Side-chain replacements in a minibinder against a bacterial rhodanese-like protein

The target was a bacterial protein containing a rhodanese-like domain. Its site combined an exposed strand edge with neighboring helices and loops, offering both hydrophobic and charged side chains.

Target sequence: MLDYPKRFPTPLLARIVRSATLAAALTFGVAASAQAPQTPPLTAAEAAIKVLDRAQVDALLAKPDKVLVLDVRRPEELSSIGSFPVFLNIQNADLERSLGYIPRDRQIITVSNHAHRAIRAAALLTGKGFRVAGAAGVQDYEAQGGTLSGKKVAGQPAPAPAGNGAHAN

Starting minibinder, 86 residues: MKRKVLVSSPNDPGALEVDLDGVEPSFEEALAEEEANAPADDDAPPDPDRPITIYASFIDDGKRYYVILRVVDGELEVLGKLEVPA

Predicted starting complex, target first:
Amino acid sequence: MLDYPKRFPTPLLARIVRSATLAAALTFGVAASAQAPQTPPLTAAEAAIKVLDRAQVDALLAKPDKVLVLDVRRPEELSSIGSFPVFLNIQNADLERSLGYIPRDRQIITVSNHAHRAIRAAALLTGKGFRVAGAAGVQDYEAQGGTLSGKKVAGQPAPAPAGNGAHAN
Amino acid sequence: MKRKVLVSSPNDPGALEVDLDGVEPSFEEALAEEEANAPADDDAPPDPDRPITIYASFIDDGKRYYVILRVVDGELEVLGKLEVPA
Repeated sequence: MLDYPKRFPTPLLARIVRSATLAAALTFGVAASAQAPQTPPLTAAEAAIKVLDRAQVDALLAKPDKVLVLDVRRPEELSSIGSFPVFLNIQNADLERSLGYIPRDRQIITVSNHAHRAIRAAALLTGKGFRVAGAAGVQDYEAQGGTLSGKKVAGQPAPAPAGNGAHAN
Repeated sequence: MKRKVLVSSPNDPGALEVDLDGVEPSFEEALAEEEANAPADDDAPPDPDRPITIYASFIDDGKRYYVILRVVDGELEVLGKLEVPA
């Protein structure tokens, strides 16, 4: 019997709010140029990773026995944003410890929301001798007309799973 | 009945067949336990004391399965299963 502690309280989303005092509206200094996101520069290994568009992903998925979709997101992202219908999910934080559980007999597509985590995962896997076809973003795939599975509709309950059989849920 | 799950073990690089018969903990219970143990964010340092949990989804005979697996003493244990229409 495995006793784990309770999940700690859900962090309040309101923590992102910085309660600014009623400051006089300062009209300049906020005309700072629009900054691109300040992501760290890619390493050379990361820069060599192919980022797959929808058509390239679909071409690989047309041969499902030859490919493995490795989703490196947190599990709640798969259910809230959606995922490919067939996947292996190992969170990015656990990936390096989990290499022995990833099949080596298939080409891998690494997946995250916008490919950023997926690129890093692909570089790691390539350096460890895995065959990586490329990295993709599920939100980029959807924006290019792709369909995702398992997505919850905002404001609606999650789809009911198959019941336990004693009572239709 | 054993199902082909796209997961392997350190000594077997191919996909494994996993026995899903007799899986008693519900998928929702297993998922809630994993979420309680999840790192605070994606950039958290690796925690070697946190159990490795692997999720899988596959389609077999027109149905979709979700499976949660945990590494226990170097072996995969099925924590939960959910079957839905494909």

All structures and changes in binding came from computation, and none was confirmed by measurement. Each trial was compared with the parent sequence, meaning the best design up to that point. Replaced residues always belong to the binder.

1. The first trial combined L6P, E33K and R64K. Loop residue Leu6 lay against target Leu68 and Arg106, Arg64 hydrogen-bonded to the target's Pro85 backbone, and Glu33 had no steady partner. Modeling suggested that the binder retained its affinity. Pro6 only grazed the target, while Lys64 kept the hydrogen bond, presumably because lysine is another long donor.

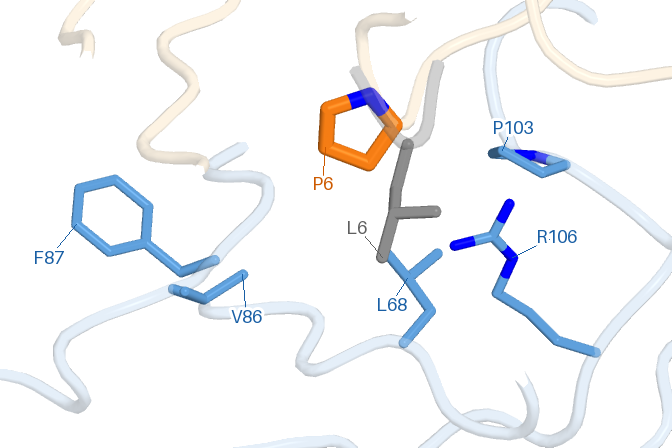
L6P near target Leu68, Pro103 and Arg106, with the old side chain gray, the new one orange and target residues blue. The close-ups each come from a single predicted structure, whose polar contacts are dashed; the description keeps to bonds found in a majority of the models.

2. Next came S57N, Y66L and D73G. Strand residue Ser57 hydrogen-bonded to the backbones of target Pro85 and Phe87, Tyr66 leaned on Phe87, and Asp73 had no lasting contact. The predicted consequence was weaker binding. Asn57 and Leu66 kept the same partners and Gly73 gained none, so the contacts did not explain the loss.

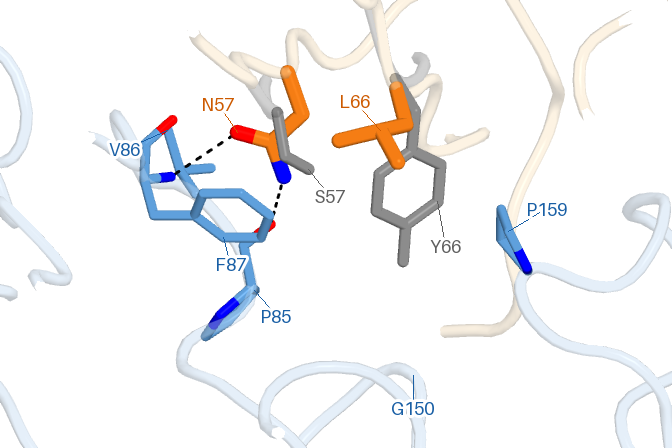
S57N and Y66L beside target Pro85, Val86 and Phe87.

3. S8E and Y55G were tried together. Loop residue Ser8 touched target Tyr101 and Pro103, and strand residue Tyr55 touched target Pro75 and Asn89. The variant looked like neither a better nor a worse binder in the model. Glu8 added contact with target Ile102 but approached the like-charged Asp105, and Gly55 gave up the ring's packing. Backbone hydrogen bonds to Tyr101 and Asn89 survived, which may explain the tolerance.

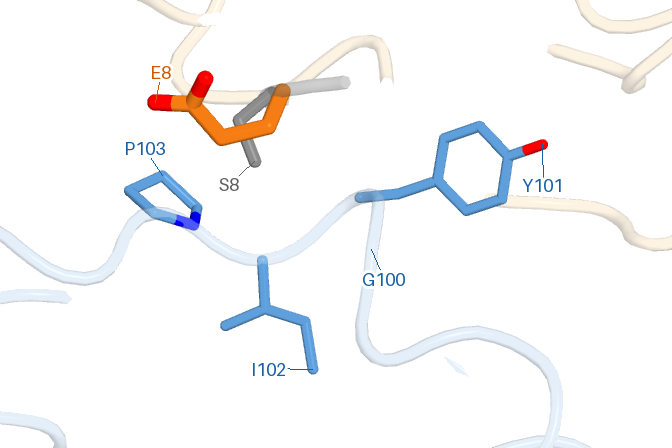
S8E with target Tyr101, Ile102 and Pro103.

4. V7N and I59F replaced a loop valine touching target Leu88 and Tyr101 and a strand isoleucine touching target Val86. Calculations indicated that affinity was preserved. Phe59 still covered Val86, but polar Asn7 left its hydrophobic partners, and binder Ser8 lost its bond to Tyr101. New packing elsewhere, including binder Pro39 against target Gln91, may have compensated.

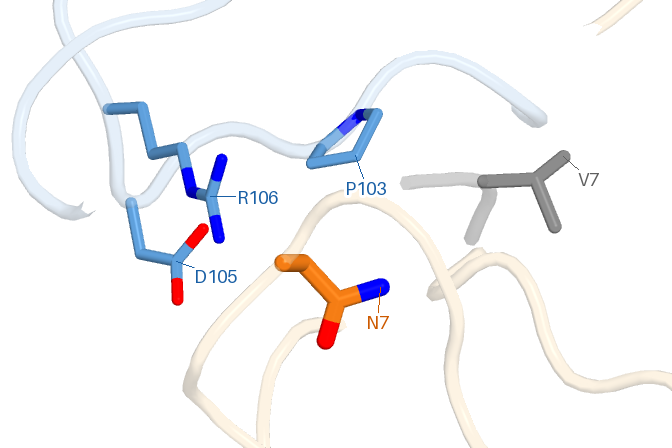
V7N near target Pro103, Asp105 and Arg106, with the old binder overlaid on the new pose.

5. This trial made E33V, E35Q and Y55F. In the helix, Glu33 was free of the target and Glu35 sat near the target's acidic Glu76; Tyr55 contacted target Pro75 and Asn89. As for binding, it was predicted to hold. Gln35 removed the like-charge pairing without evident benefit, and Phe55 preserved tyrosine's contacts, suggesting the hydroxyl was dispensable.

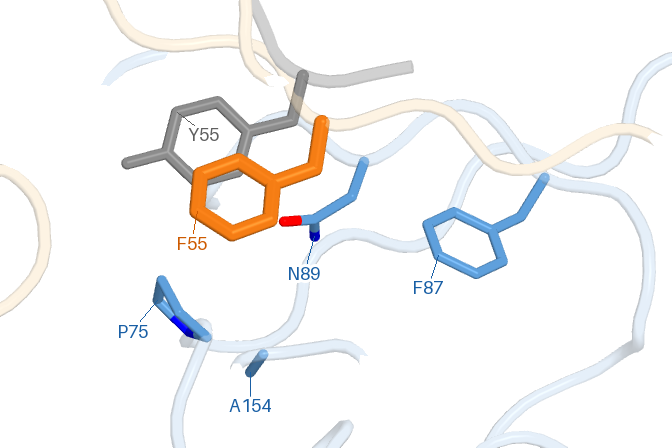
Y55F among target Pro75, Phe87 and Asn89.

6. L6M and P10H altered the loop, where Leu6 met target Leu68 and Arg106 and Pro10 met target Tyr101. The modeled variant appeared level with the parent sequence. Met6 made only glancing contact and His10 nothing steady, so the original packing here probably contributed little.

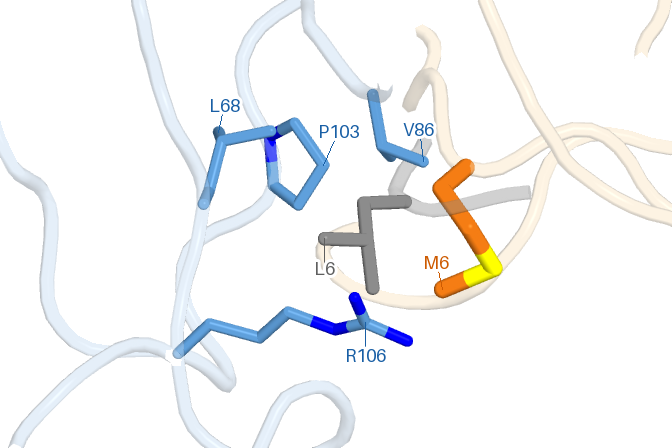
L6M near target Leu68, Pro103 and Arg106.

7. A15K, I54M and R64Q followed. Ala15 skimmed target Asp105, strand residue Ile54 nestled against target Leu88, Ile90 and Tyr101, and Arg64 bonded to the target's Pro85 backbone. Modeling suggested that affinity stayed much the same. Lys15 found no partner, Met54 filled the same hydrophobic patch, and Gln64 kept the bond, which evidently needed no positive charge.

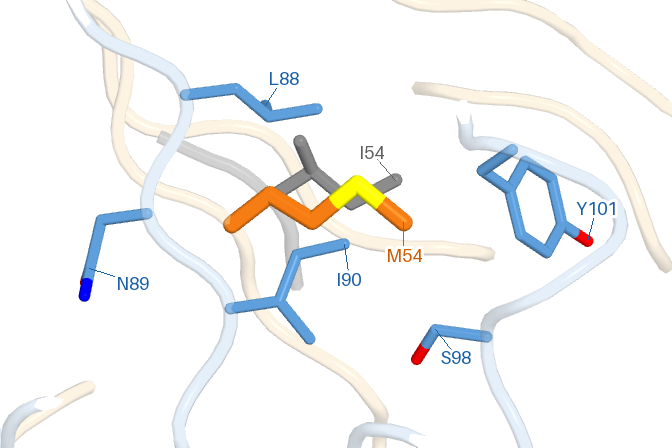
I54M against target Leu88, Ile90 and Tyr101.

8. The replacements were K4L, S8N and I52T. Lys4 lay near the target's like-charged Arg106, Ser8 held the target's Tyr101 backbone, and loop residue Ile52 rested on target Arg97. The computed result was little change in binding. Leu4 and Asn8 disengaged, while Thr52 hydrogen-bonded to target Arg97 and Ser98 and binder Asp42 gained a salt bridge to target Arg74. Gains and losses may have canceled.

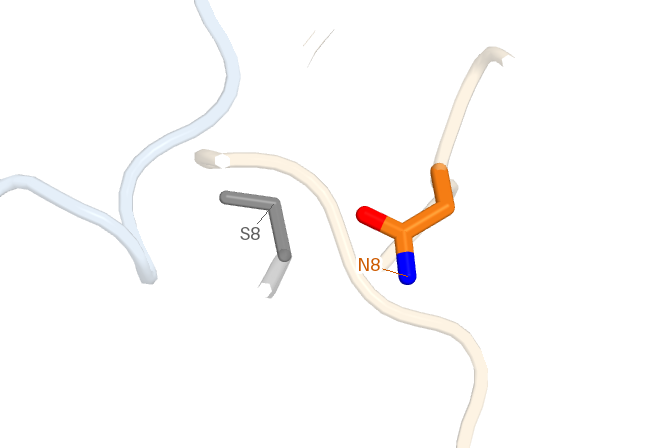
S8N, with the old binder overlaid on the new pose and no target residue close enough to draw.

9. P39E was paired with R70I. Loop residue Pro39 touched target Ala93 and bonded through its backbone to target Arg74; Arg70 had no steady contact. This variant's predicted affinity resembled that of the parent sequence. The Glu39 backbone bonded to target Gln91 instead, apparently an even exchange, and Ile70 remained unengaged.

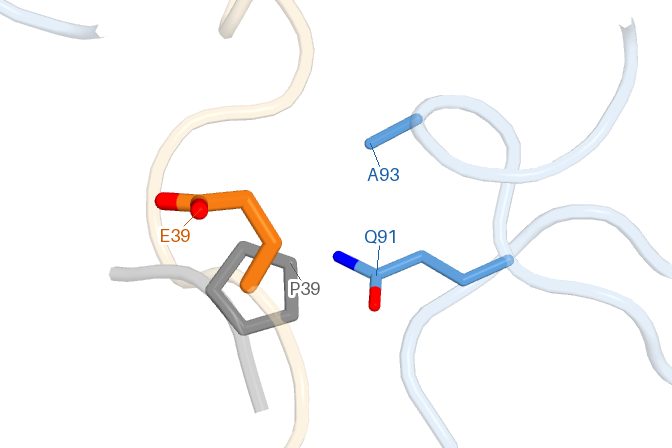
P39E by target Gln91 and Ala93, with the old binder overlaid on the new pose.

10. G14I and D41E changed loop residues that merely brushed target Asp105 and Arg74, respectively. According to the model, the binder kept its affinity. Ile14 reached target Leu68, a hydrophobic match that was perhaps too peripheral to matter, and Glu41 still only brushed Arg74.

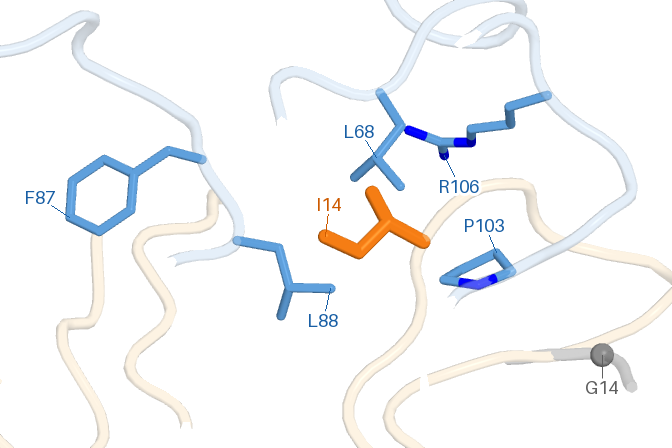
G14I near target Leu68, Phe87 and Leu88, with the old binder overlaid on the new pose.

11. P13Y came with E83L. Loop residue Pro13 shared a backbone hydrogen bond with target Arg104, whereas Glu83 had no regular partner. Here, binding was expected to hold. Neither new residue engaged the target, suggesting that the Arg104 bond was expendable.

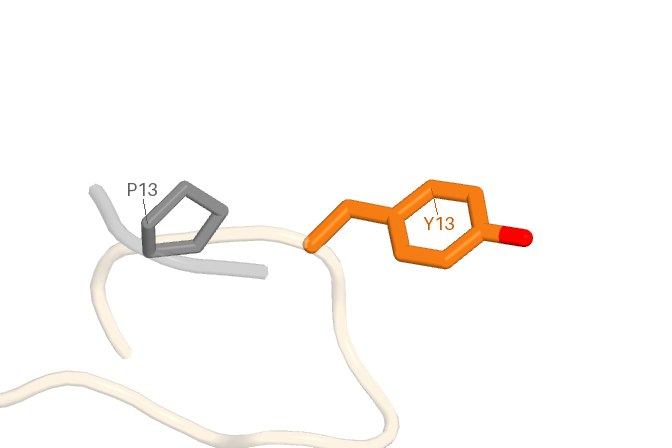
P13Y, with the old binder overlaid on the new pose and no target residue within drawing range.

12. P10T and A40M replaced the proline against target Tyr101 and a loop alanine just within reach of target Arg74. The variant looked comparable to the parent sequence in predicted binding. Thr10 left Tyr101 and Met40 added nothing firm. As in trial 6, the proline's contact seemed easy to spare.

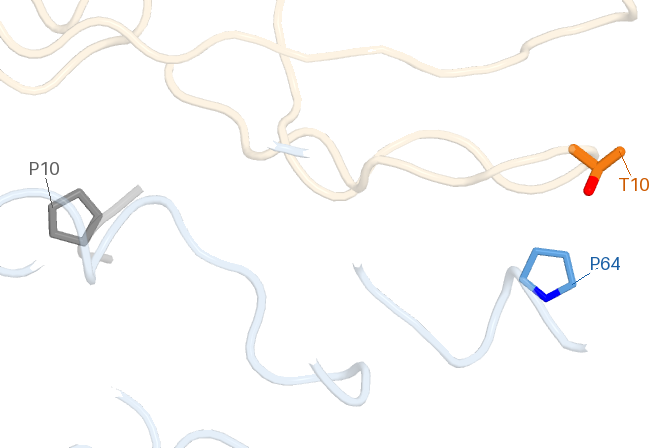
P10T and target Pro64, with the old binder overlaid on the new pose.

13. A36T and R70Q changed a helix position and a strand position, neither in steady contact with the target. Modeling suggested that affinity was maintained. Both new residues stayed out of the interface, the likely reason, although binder Asp47 lost its backbone bond to target Arg97.

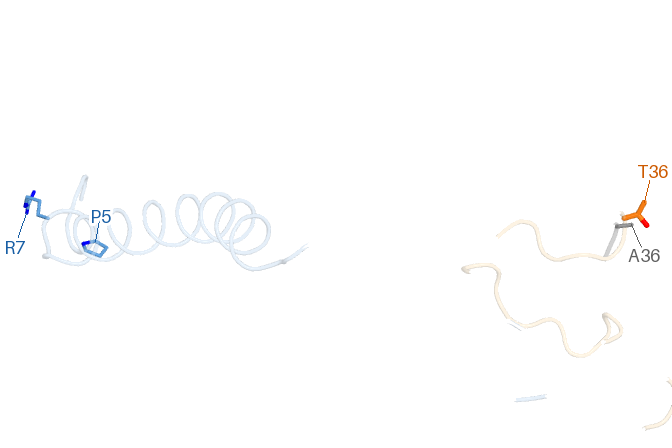
A36T with target Pro5 and Arg7.

14. P10L, P25K and L31Y were introduced together. Pro10 lay against target Tyr101, loop residue Pro25 had no partner, and helix residue Leu31 scarcely reached target Pro75. The predicted consequence was stronger binding, and this became the parent sequence. Leu10 kept the Tyr101 contact and Lys25 made none. Tyr31 settled against Pro75 and hydrogen-bonded to the target's Glu76 backbone. An aromatic ring suits a proline surface, making L31Y a plausible contributor, but it was never tested alone.

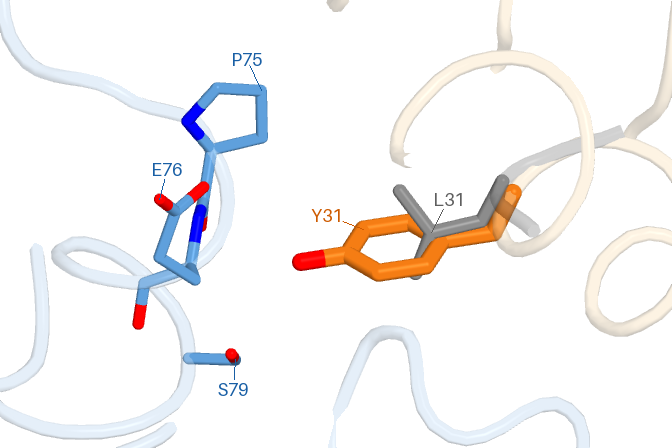
L31Y beside target Pro75, Glu76 and Ser79.

15. P39A and K81Y were made on that new parent sequence. Pro39 bonded to target Arg74 and touched target Gln91 and Ala93, while strand residue Lys81 had no steady contact. The variant looked like a better binder in the model and was carried forward. The Ala39 backbone bonded to both Arg74 and Gln91, whereas Glu39 had traded one for the other. Binder Ala38 reached target Pro75, and binder Tyr31 gained target Ser79 while losing its Glu76 bond. A small residue without proline's constraint may have let the loop seat better, though an indirect effect of the unengaged Tyr81 could not be excluded.

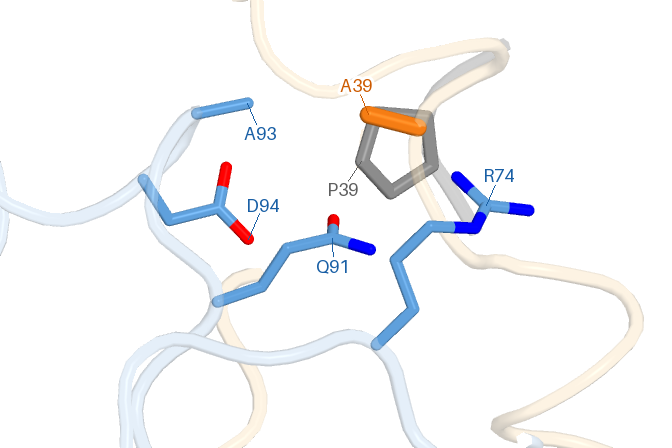
P39A among target Arg74, Gln91 and Ala93.

16. S8P and Y55W came next. Ser8 held the target's Tyr101 backbone, and Tyr55 now lay against target Leu78, Phe87 and Asn89. Modeling suggested that the binder lost affinity, so the parent sequence stood. Pro8, which has no backbone NH, disengaged, and binder Leu6 and Val7 lost packing too. Trp55 kept Asn89 but swapped Leu78 and Phe87 for Pro75. Since Asn8 had detached without penalty in an earlier parent sequence, the lost bond alone was an incomplete explanation; proline's rigidity or tryptophan's bulk may have mattered.

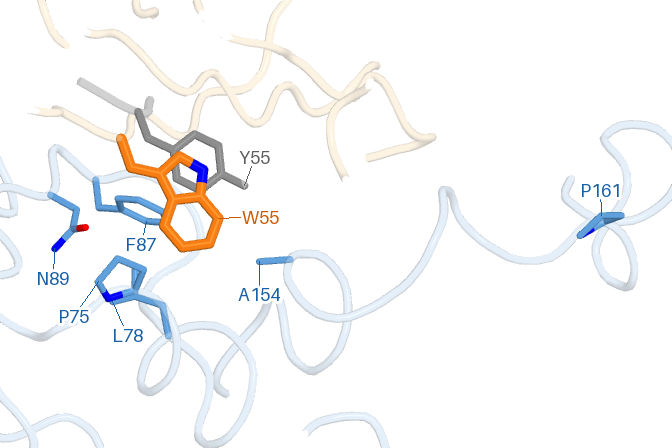
Y55W among target Pro75, Leu78, Phe87 and Asn89.

The best design came from trial 15 and carried P10L, P25K, L31Y, P39A and K81Y. It was predicted to bind far better than the starting design, with a confidently modeled interface.

Final sequence: MKRKVLVSSLNDPGALEVDLDGVEKSFEEAYAEEEANAAADDDAPPDPDRPITIYASFIDDGKRYYVILRVVDGELEVLGYLEVPA

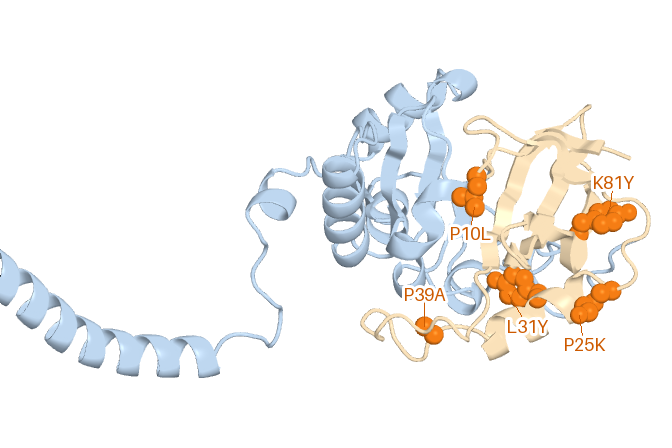
The final complex, with the target pale blue, the binder pale orange and side chains differing from the start as orange spheres.

The predictions favored a binder strand pairing with target Phe87 and Asn89 through positions 57 and 55, with a hydrophobic residue at 54 (isoleucine or methionine) covering target Leu88, Ile90 and Tyr101. Binder Val7, Leu10, Val71 and Leu76 also surrounded Tyr101, and position 64 accepted several long hydrogen-bond donors facing target Pro85. The improved designs placed tyrosine at 31 against target Pro75, and the best added alanine at 39, its backbone reaching target Arg74 and Gln91. Binder Asp42, Asp43 and Arg50 formed salt bridges with target Arg117, Arg120 and Asp94, respectively, though these binder residues were never varied.

The combinations to avoid, according to the predictions, were S57N with Y66L and D73G, and S8P with Y55W. Every trial changed several residues and shifted the modeled pose, so no single replacement earned the credit or blame.